The target was the copper homeostasis protein cutC homolog from Phaeosphaeria nodorum.

Target sequence: MPLEIACFTPSSAISAAQAGADRIELCANYAGGGVTPDIHSLLAIRKEVGRDVLINVMIRPRAGDFVYSTKEMEAMRHDIALFTPLASGFVFGILDANGRVDVARNSELVDIAAPLPWTGEEVDPEEVKRIKDALAKGVNHCDGDQEMAD

Starting minibinder sequence: MFEFRIKLTFSTEEEAEAFLERLARRHPDLRDIIKNFRSIDPAEISGISAEEFASMVRKLKEVIDEFFA

Predicted structure:
Amino acid sequence: MPLEIACFTPSSAISAAQAGADRIELCANYAGGGVTPDIHSLLAIRKEVGRDVLINVMIRPRAGDFVYSTKEMEAMRHDIALFTPLASGFVFGILDANGRVDVARNSELVDIAAPLPWTGEEVDPEEVKRIKDALAKGVNHCDGDQEMAD
Amino acid sequence: MFEFRIKLTFSTEEEAEAFLERLARRHPDLRDIIKNFRSIDPAEISGISAEEFASMVRKLKEVIDEFFA
């Protein structure tokens, strides 16, 4: 089992990585539950730790729900592109107005982030798997889960 | 002072209890932190120094590597 620590400052992320954490989830705004950090936070961390340290960046434009406006989606797209040269992967999750996984919007961000991996935030793990499987197959073969689970 | 979340996912409640018992036995100084792990949610910890944080991370990693080896 990997040791993953959600860190809300560059200093805590550097300390966790140097002490042996396998993966860092980099956020800002601890009180708000974690939002997109400033790019300068990741830059500061990478100056102190090597590229072999896994750092997943939170992509969340605000605290609160996961039903985002068009402008908030634009910010998320922009931030993924901005962080990609330094990140190991991304954490995000998008719901529709009914509280269900927004497959189209999550798939769009996963495509922008590729080949960097995605971890779902506040998204049903089964729907995360469905989205990842559908994108790996490329087309209309997202029905029928043929893999054994256990 | 540091604010962070530790993300540990166990297959069963019995696995979580066994891990936390091992951790408490190996590192009794982590006993107060371990109380936070017994909730079903990720442990949220604040108000510790950088040195205490680094020590805790090293000790957690040691026990994880032994328990899941």
């Amino acid at each position: 089992m990997p040791l993953e620590i959600a860190c809300f400052t560059p200093s805590s992320a550097i300390s966790a990585a140097q002490a042996g954490a396998d993966r860092i989830e980099l956020c800002a705004n601890y009180a708000g539950g974690g939002v997109t950090p400033d790019i300068h936070s990741l830059l500061a961390i990478r100056k102190e730790v090597g590229r072999d340290v896994l750092i997943n960046v939170m992509i969340r434009p605000r605290a609160g729900d996961f039903v985002y406006s068009t402008k908030e989606m634009e910010a998320m797209r922009h931030d993924i592109a901005l962080f990609t040269p330094l990140a190991s992967g991304f954490v995000f999750g998008i719901l529709d107005a009914n509280g269900r996984v927004d497959v189209a919007r999550n798939s769009e961000l996963v495509d922008i982030a590729a080949p960097l991996p995605w971890t779902g935030e506040e998204v049903d793990p089964e729907e995360v798997k469905r989205i990842k499987d559908a994108l790996a197959k490329g087309v209309n073969h997202c029905d029928g889960d043929q893999e054994m689970a256990d | 002072m540091f604010e962070f979340r530790i993300k540990l996912t166990f297959s069963t409640e019995e696995e979580a209890e066994a891990f936390l018992e091992r951790l408490a036995r190996r590192h009794p100084d982590l006993r107060d932190i371990i109380k936070n792990f017994r909730s079903i949610d990720p442990a949220e910890i604040s108000g510790i120094s950088a040195e205490e944080f680094a020590s805790m991370v090293r000790k957690l990693k040691e026990v994880i590597d032994e328990f899941f080896a």

All structures and binding effects described here were computed, and none was measured.

Trial 1 was Val57→Ile, and there was reason to expect neither stronger nor weaker binding from it. In the binder's third helix, valine rested against the target's Ile5, Ala19 and Ala21, and isoleucine met the same residues. This nonpolar patch apparently had room for an extra carbon without rewarding it. The starting sequence remained the best design so far.

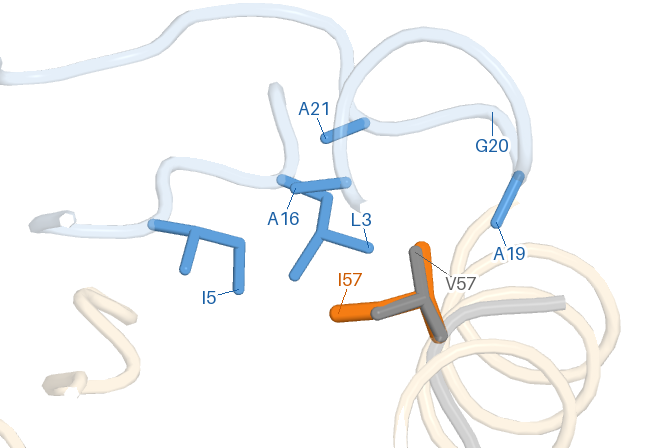
Val57→Ile near the target's Ile5, Ala19 and Ala21, with the old side chain gray, the new one orange and target residues blue. Only one of the repeated predictions is pictured each time, with dashes for its possible hydrogen bonds; the text follows the consensus of the predictions, so the two can differ.

In trial 2, with Phe53→Val, the binder was predicted to bind worse. Phenylalanine had stretched from the third helix to the target's Ile5, Ser12, Ser15 and Ala16, whereas valine reached only Ala16. The short, branched side chain probably left too much of that surface uncovered, and the swap was dropped.

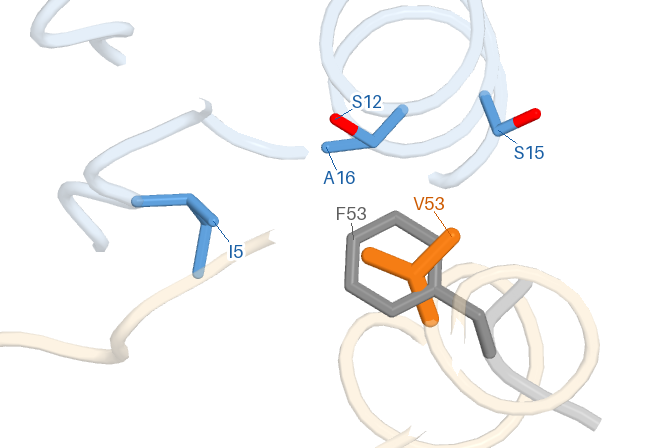
Phe53→Val beside the target's Ile5, Ser12, Ser15 and Ala16.

Trial 3 was Phe68→Glu, and the modelled interaction suffered. Near the end of the third helix, the ring had leaned on the target's Met1. Glutamate kept that contact and added a hydrogen bond to Met1's backbone, but this may not have repaid the loss of a large nonpolar surface. Phenylalanine stayed.

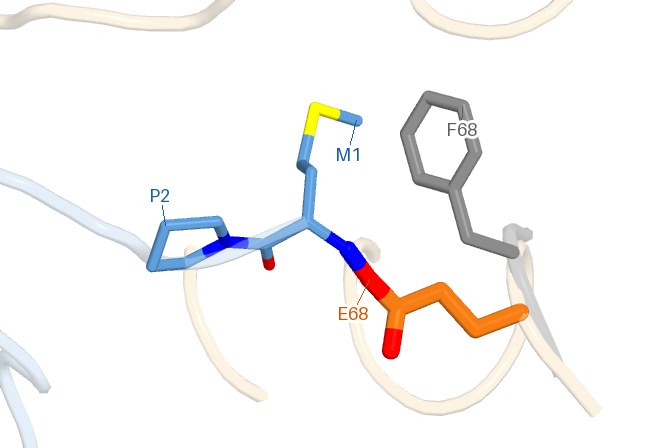
Phe68→Glu next to the target's Met1 and Pro2.

Trial 4, Phe2→Met, gave no reason to expect a change in binding strength. From the binder's first strand, phenylalanine lay across the target's helical Ser11, Ser12 and Ser15, while methionine touched just Ser12. Covering those small polar residues with a ring seemed to be worth little. The swap was not kept.

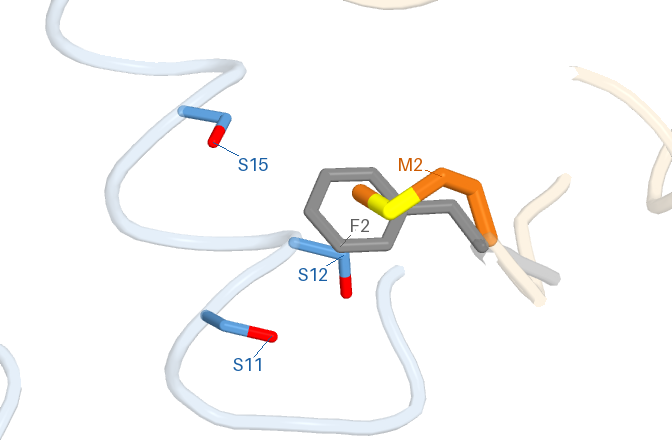
Phe2→Met alongside the target's Ser11, Ser12 and Ser15.

With Arg58→Met in trial 5, the binder was expected to bind equally well. Both side chains reached from the third helix to the target's Ala19, which suggests that arginine's carbon chain served this contact and its charge was dispensable. The best design so far was unchanged.

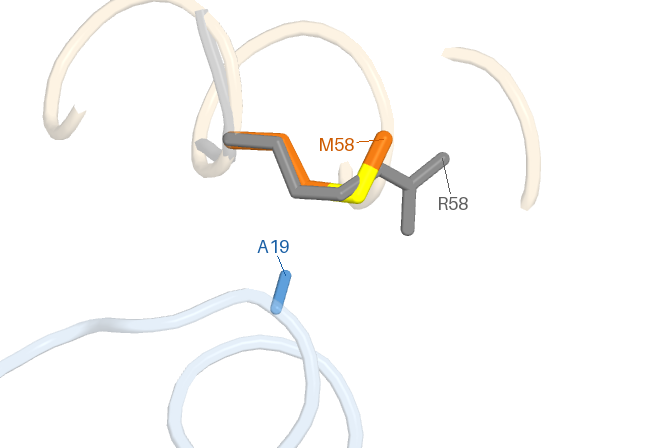
Arg58→Met by the target's Ala19.

Trial 6 combined Phe2→Leu + Glu3→Ala + Leu8→Glu + Glu44→Gln, and the computed interaction weakened. Binder position 2 let go of the target's serines, position 3 left its Tyr30, and loop position 8 left its Met1. Position 44, in the second strand, lost a faint contact with Tyr30, and the binder's Arg5 lost a hydrogen bond to the backbone of the target's Gly33. Putting a charge beside a methionine was one plausible cost, but no swap could be blamed individually. All were discarded.

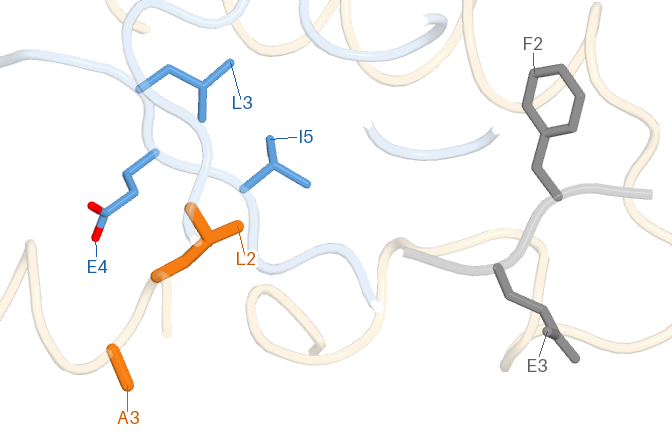
Phe2→Leu + Glu3→Ala, with the old binder superimposed on the new pose and the target's Leu3, Glu4 and Ile5 drawn.

Trial 7 was Phe53→Met, and there was reason to expect stronger binding. Methionine held the target's Ser12 and Ala16 while giving up Ile5 and Ser15. Elsewhere, the binder's Glu44 gained a hydrogen bond to the target's Tyr30, and its Ile6 met the target's Ile5 as its Val57 lost that contact. A flexible chain, long enough to reach Ser12 where valine could not, may have let the binder settle better than a rigid ring did. This became the best design so far.

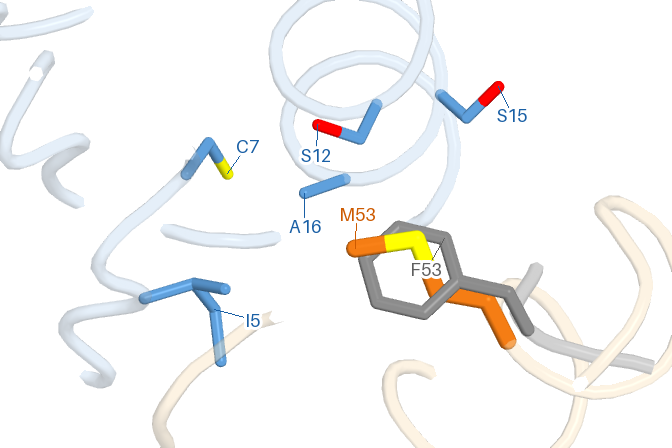
Phe53→Met among the target's Ile5, Cys7, Ser12, Ser15 and Ala16.

In trial 8, with Phe4→Leu + Lys7→Arg + Val57→Trp + Lys61→Asn, predicted binding was far worse. No reliable bound arrangement emerged, so the new contacts could not be read. Previously, the binder's Phe4 had covered the target's Ile5, Lys7 had formed salt bridges with its Glu4 and Glu25, Val57 had sat against its Ala19, Gly20 and Ala21, and Lys61 had paired with its Asp22. Tryptophan might have been too bulky, and asparagine cannot form a salt bridge, but neither effect was isolated. The set was rejected.

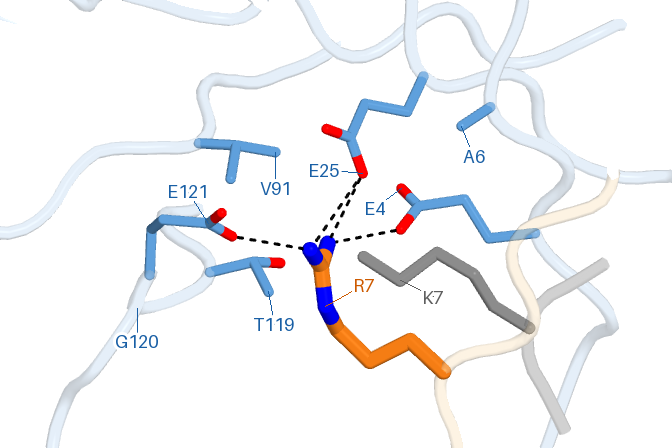
Lys7→Arg with target residues including Glu4, Ala6 and Glu25.

Trial 9 was Glu3→Asn, and the modelled interaction benefited. Both side chains lay against the target's Tyr30, and the binder's Glu44 now nestled against that tyrosine as well as hydrogen bonding to it. Removing a negative charge from the first strand may have made it easier for Glu44 to share the site. Asn3 joined Met53 in the best design so far.

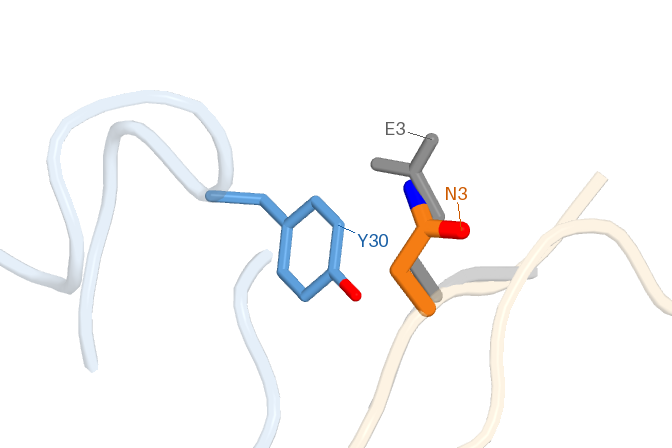
Glu3→Asn beside the target's Tyr30.

Trial 10 brought Lys7→Ile + Asp29→Glu + Val57→Ile + Phe68→Glu, with reason to expect tighter binding. The binder's Ile7 gave up the salt bridge to the target's Glu25 but kept its backbone hydrogen bond and side-chain contact with Glu4. Isoleucine favors strands and may have steadied that pairing. Ile57 met the target's Ile5, Ala16, Ala19 and Gly20, where valine had reached Ala19 and Ala21. Glu68 again bonded to the backbone of the target's Met1, while loop position 29 had no lasting contact before or after.

The binder's Leu8 and Phe19 also picked up the target's Leu3 and Met1, respectively. On the starting sequence, Val57→Ile alone had been neutral and Phe68→Glu harmful, so the predicted gain could not be assigned to any single swap. All four were carried into the best design so far.

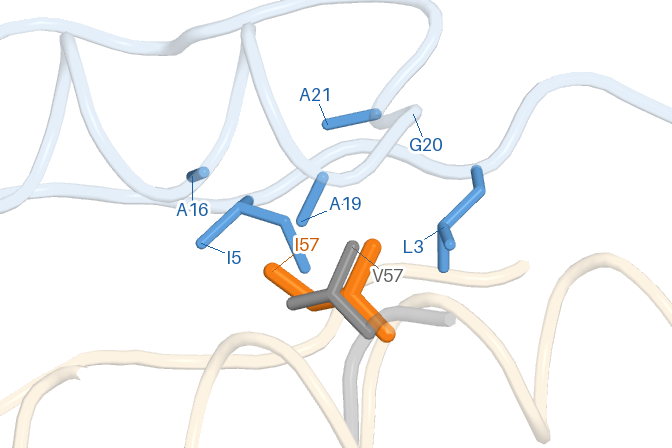
Val57→Ile near the target's Ile5, Ala16, Ala19 and Gly20.

With Phe4→Leu + Glu44→Val + Arg58→Leu + Glu68→Lys in trial 11, the binder was expected to bind less well. Leu4 still met the target's Ile5, but Val44 could not hydrogen bond to its Tyr30 and only grazed it. Leu58 lost a marginal contact with the target's Ala19, and Lys68 lost the backbone bond and most of the contact with its Met1. Those losses together probably outweighed a new salt bridge from the binder's Arg5 to the target's Glu25. None was kept.

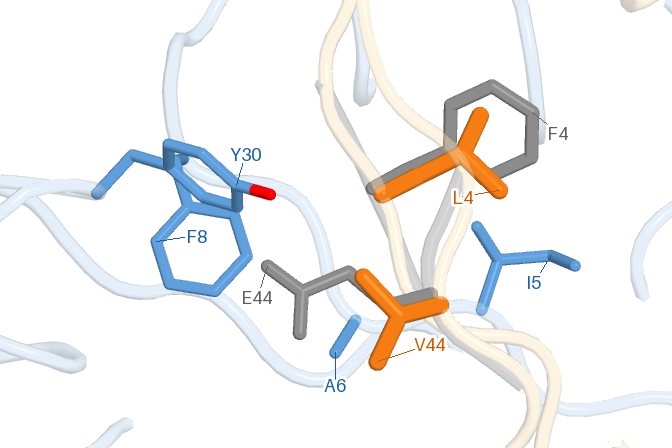
Phe4→Leu + Glu44→Val with the target's Ile5, Ala6, Phe8 and Tyr30.

Trial 12 was Asn3→Gly, and the predicted interaction suffered. Asparagine had rested on the target's Tyr30, whereas glycine only brushed Tyr30 and Phe8. The binder's Met1 and Ser46 came against the tyrosine, but its Phe2 slipped off the target's Ser11 and Ser15. Glycine removes the side chain and adds backbone freedom, so it probably loosened the strand. Asparagine stayed.

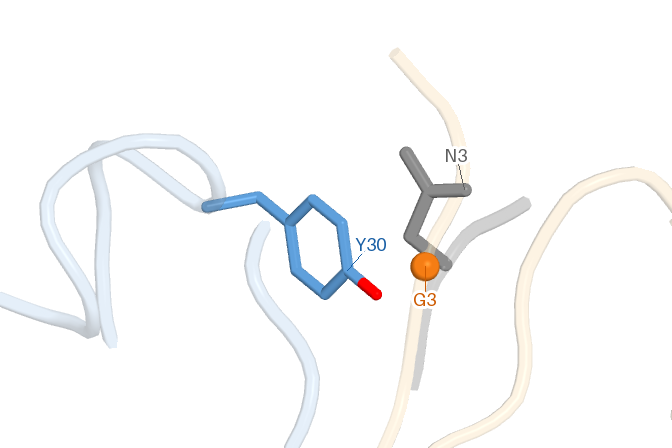
Asn3→Gly next to the target's Tyr30.

Trial 13, Ser46→Pro, gave reason to expect weaker binding. Either residue made only glancing contact with the target's Tyr30, so the contacts did not explain the result. Proline lacks a backbone NH and may have disturbed the binder's second strand. The swap was dropped.

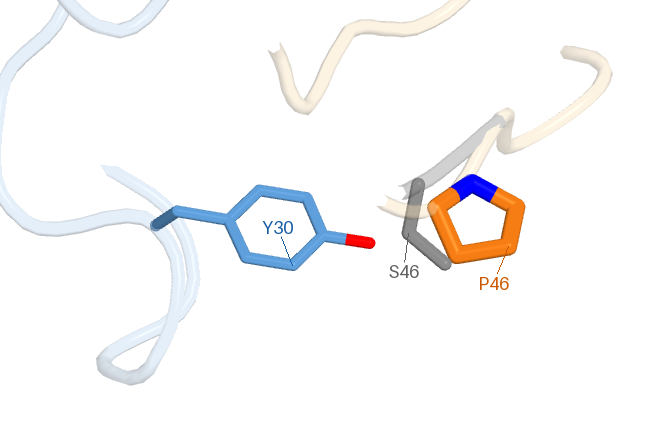
Ser46→Pro near the target's Tyr30.

In trial 14, with Met56→Ile, predicted binding was about as good as before. Neither side chain at this third-helix position held on to the target. The binder's Ser46 gained contact with the target's Tyr30 and its Lys61 eased away from Asp22, to no clear effect. Methionine was retained.

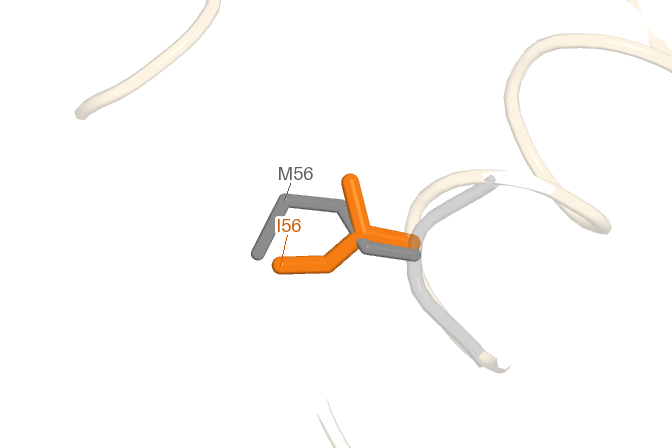
Met56→Ile, with no target residue close enough to be drawn.

Trial 15 was Phe2→Val, and the modelled interaction was essentially unaffected. Valine kept the target's Ser12 and gave up Ser11 and Ser15, just as methionine had, again suggesting that the ring was optional. The best design so far stood.

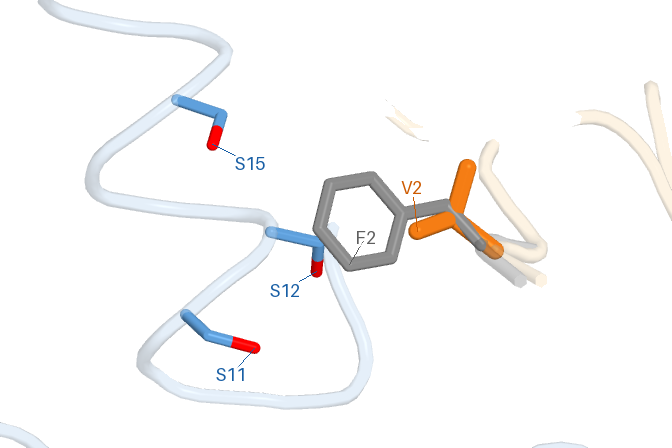
Phe2→Val facing the target's Ser11, Ser12 and Ser15.

Trial 16 combined Ile7→Ala + Leu8→His + Glu44→Thr + Glu68→Tyr, and there was reason to expect much weaker binding. Ala7 kept the backbone bond to the target's Glu4 but lost the side-chain contact. His8 stayed on the target's Met1 and traded Leu3 for a hydrogen bond to Pro2's backbone. Thr44 and Tyr68 still touched the target's Tyr30 and Met1, respectively, but without hydrogen bonds. The binder's Phe10 and Phe19 both left that methionine, so erosion of the nonpolar cluster around it was a plausible contributor. The set was discarded.

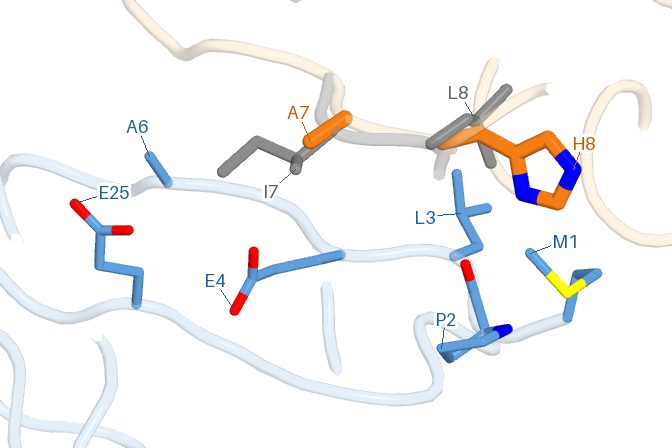
Ile7→Ala + Leu8→His along the target's Met1, Pro2, Leu3 and Glu4.

With Glu68→Leu in trial 17, the binder was expected to bind equally well. Leucine stayed against the target's Met1 without the backbone hydrogen bond, so nonpolar contact apparently could stand in for it. Glutamate was retained.

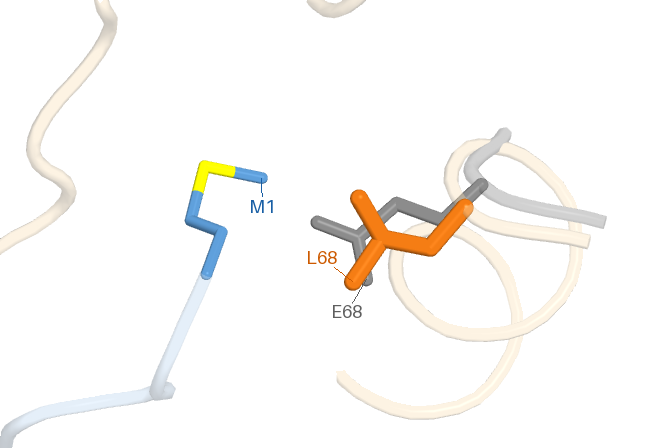
Glu68→Leu beside the target's Met1.

Trial 18 was Phe2→Tyr + Ile7→Lys + Arg22→Phe + Glu44→Asp, and the computed interaction weakened. Tyr2 kept the target's Ser11 and Ser12 but not Ser15, and Lys7 restored the salt bridge to its Glu25. Position 22, in the first helix, remained off the interface. The shorter Asp44 touched the target's Tyr30 without hydrogen bonding to it, a possible cost that this combination could not isolate. These swaps were not kept.

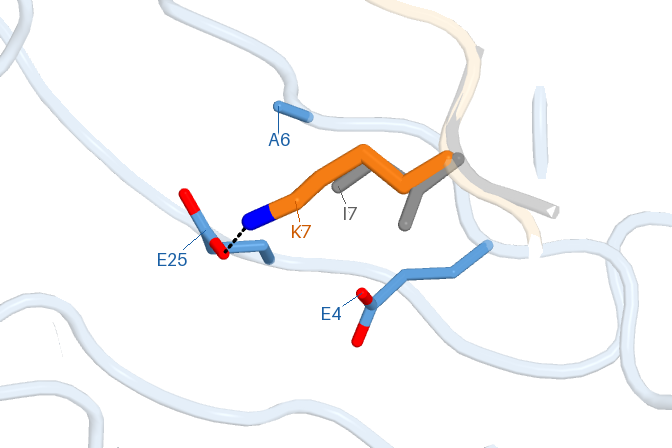
Ile7→Lys near the target's Glu4, Ala6 and Glu25.

The best design overall came from trial 10 and carried Glu3→Asn + Lys7→Ile + Asp29→Glu + Phe53→Met + Val57→Ile + Phe68→Glu. It was predicted to bind far better than the start, with a confidently modelled interface.

Final sequence: MFNFRIILTFSTEEEAEAFLERLARRHPELRDIIKNFRSIDPAEISGISAEEMASMIRKLKEVIDEFEA

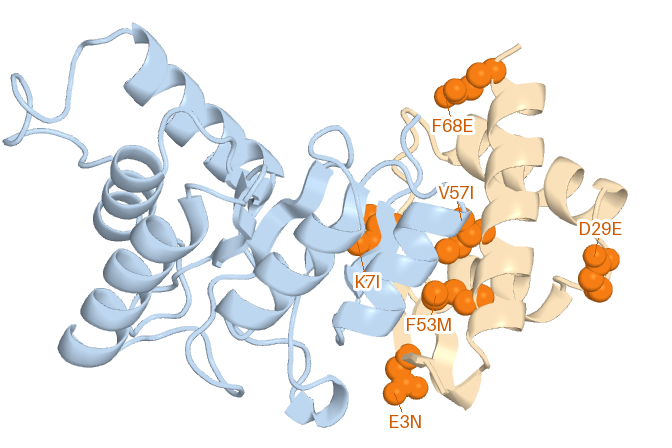
The whole final complex, with the target pale blue, the binder pale orange and side chains that differ from the start as orange spheres.

The predictions favored a binder that paired its first strand with the target's, through backbone hydrogen bonds from Arg5 to the target's Ala6 and from Ile7 to its Glu4. A salt bridge to the target's Glu25 was not required. Nonpolar side chains supported this pairing: the binder's Phe4 and Ile6 on the target's Ile5, and its Leu8, Phe10, Phe19, Leu60 and Ile64 around the target's Met1 and Leu3.

Against the target's helix, the predictions favored long, flexible methionine at binder position 53 and a modest branched residue at 57, with Lys61 nearby to pair with the target's Asp22. At the target's Tyr30, they favored neutral asparagine at binder position 3 and a hydrogen-bonding glutamate at 44, although position 44 never changed alone. Positions 2, 56 and 58 tolerated the single swaps tried, and 68 took glutamate or leucine in the final setting.

The clearest things to avoid were valine at 53, glycine at 3 and proline at 46. Tryptophan at 57, loss of Lys61, alanine at 7 and polar residues at 8 also deserved caution, though these appeared only in combinations predicted to weaken binding.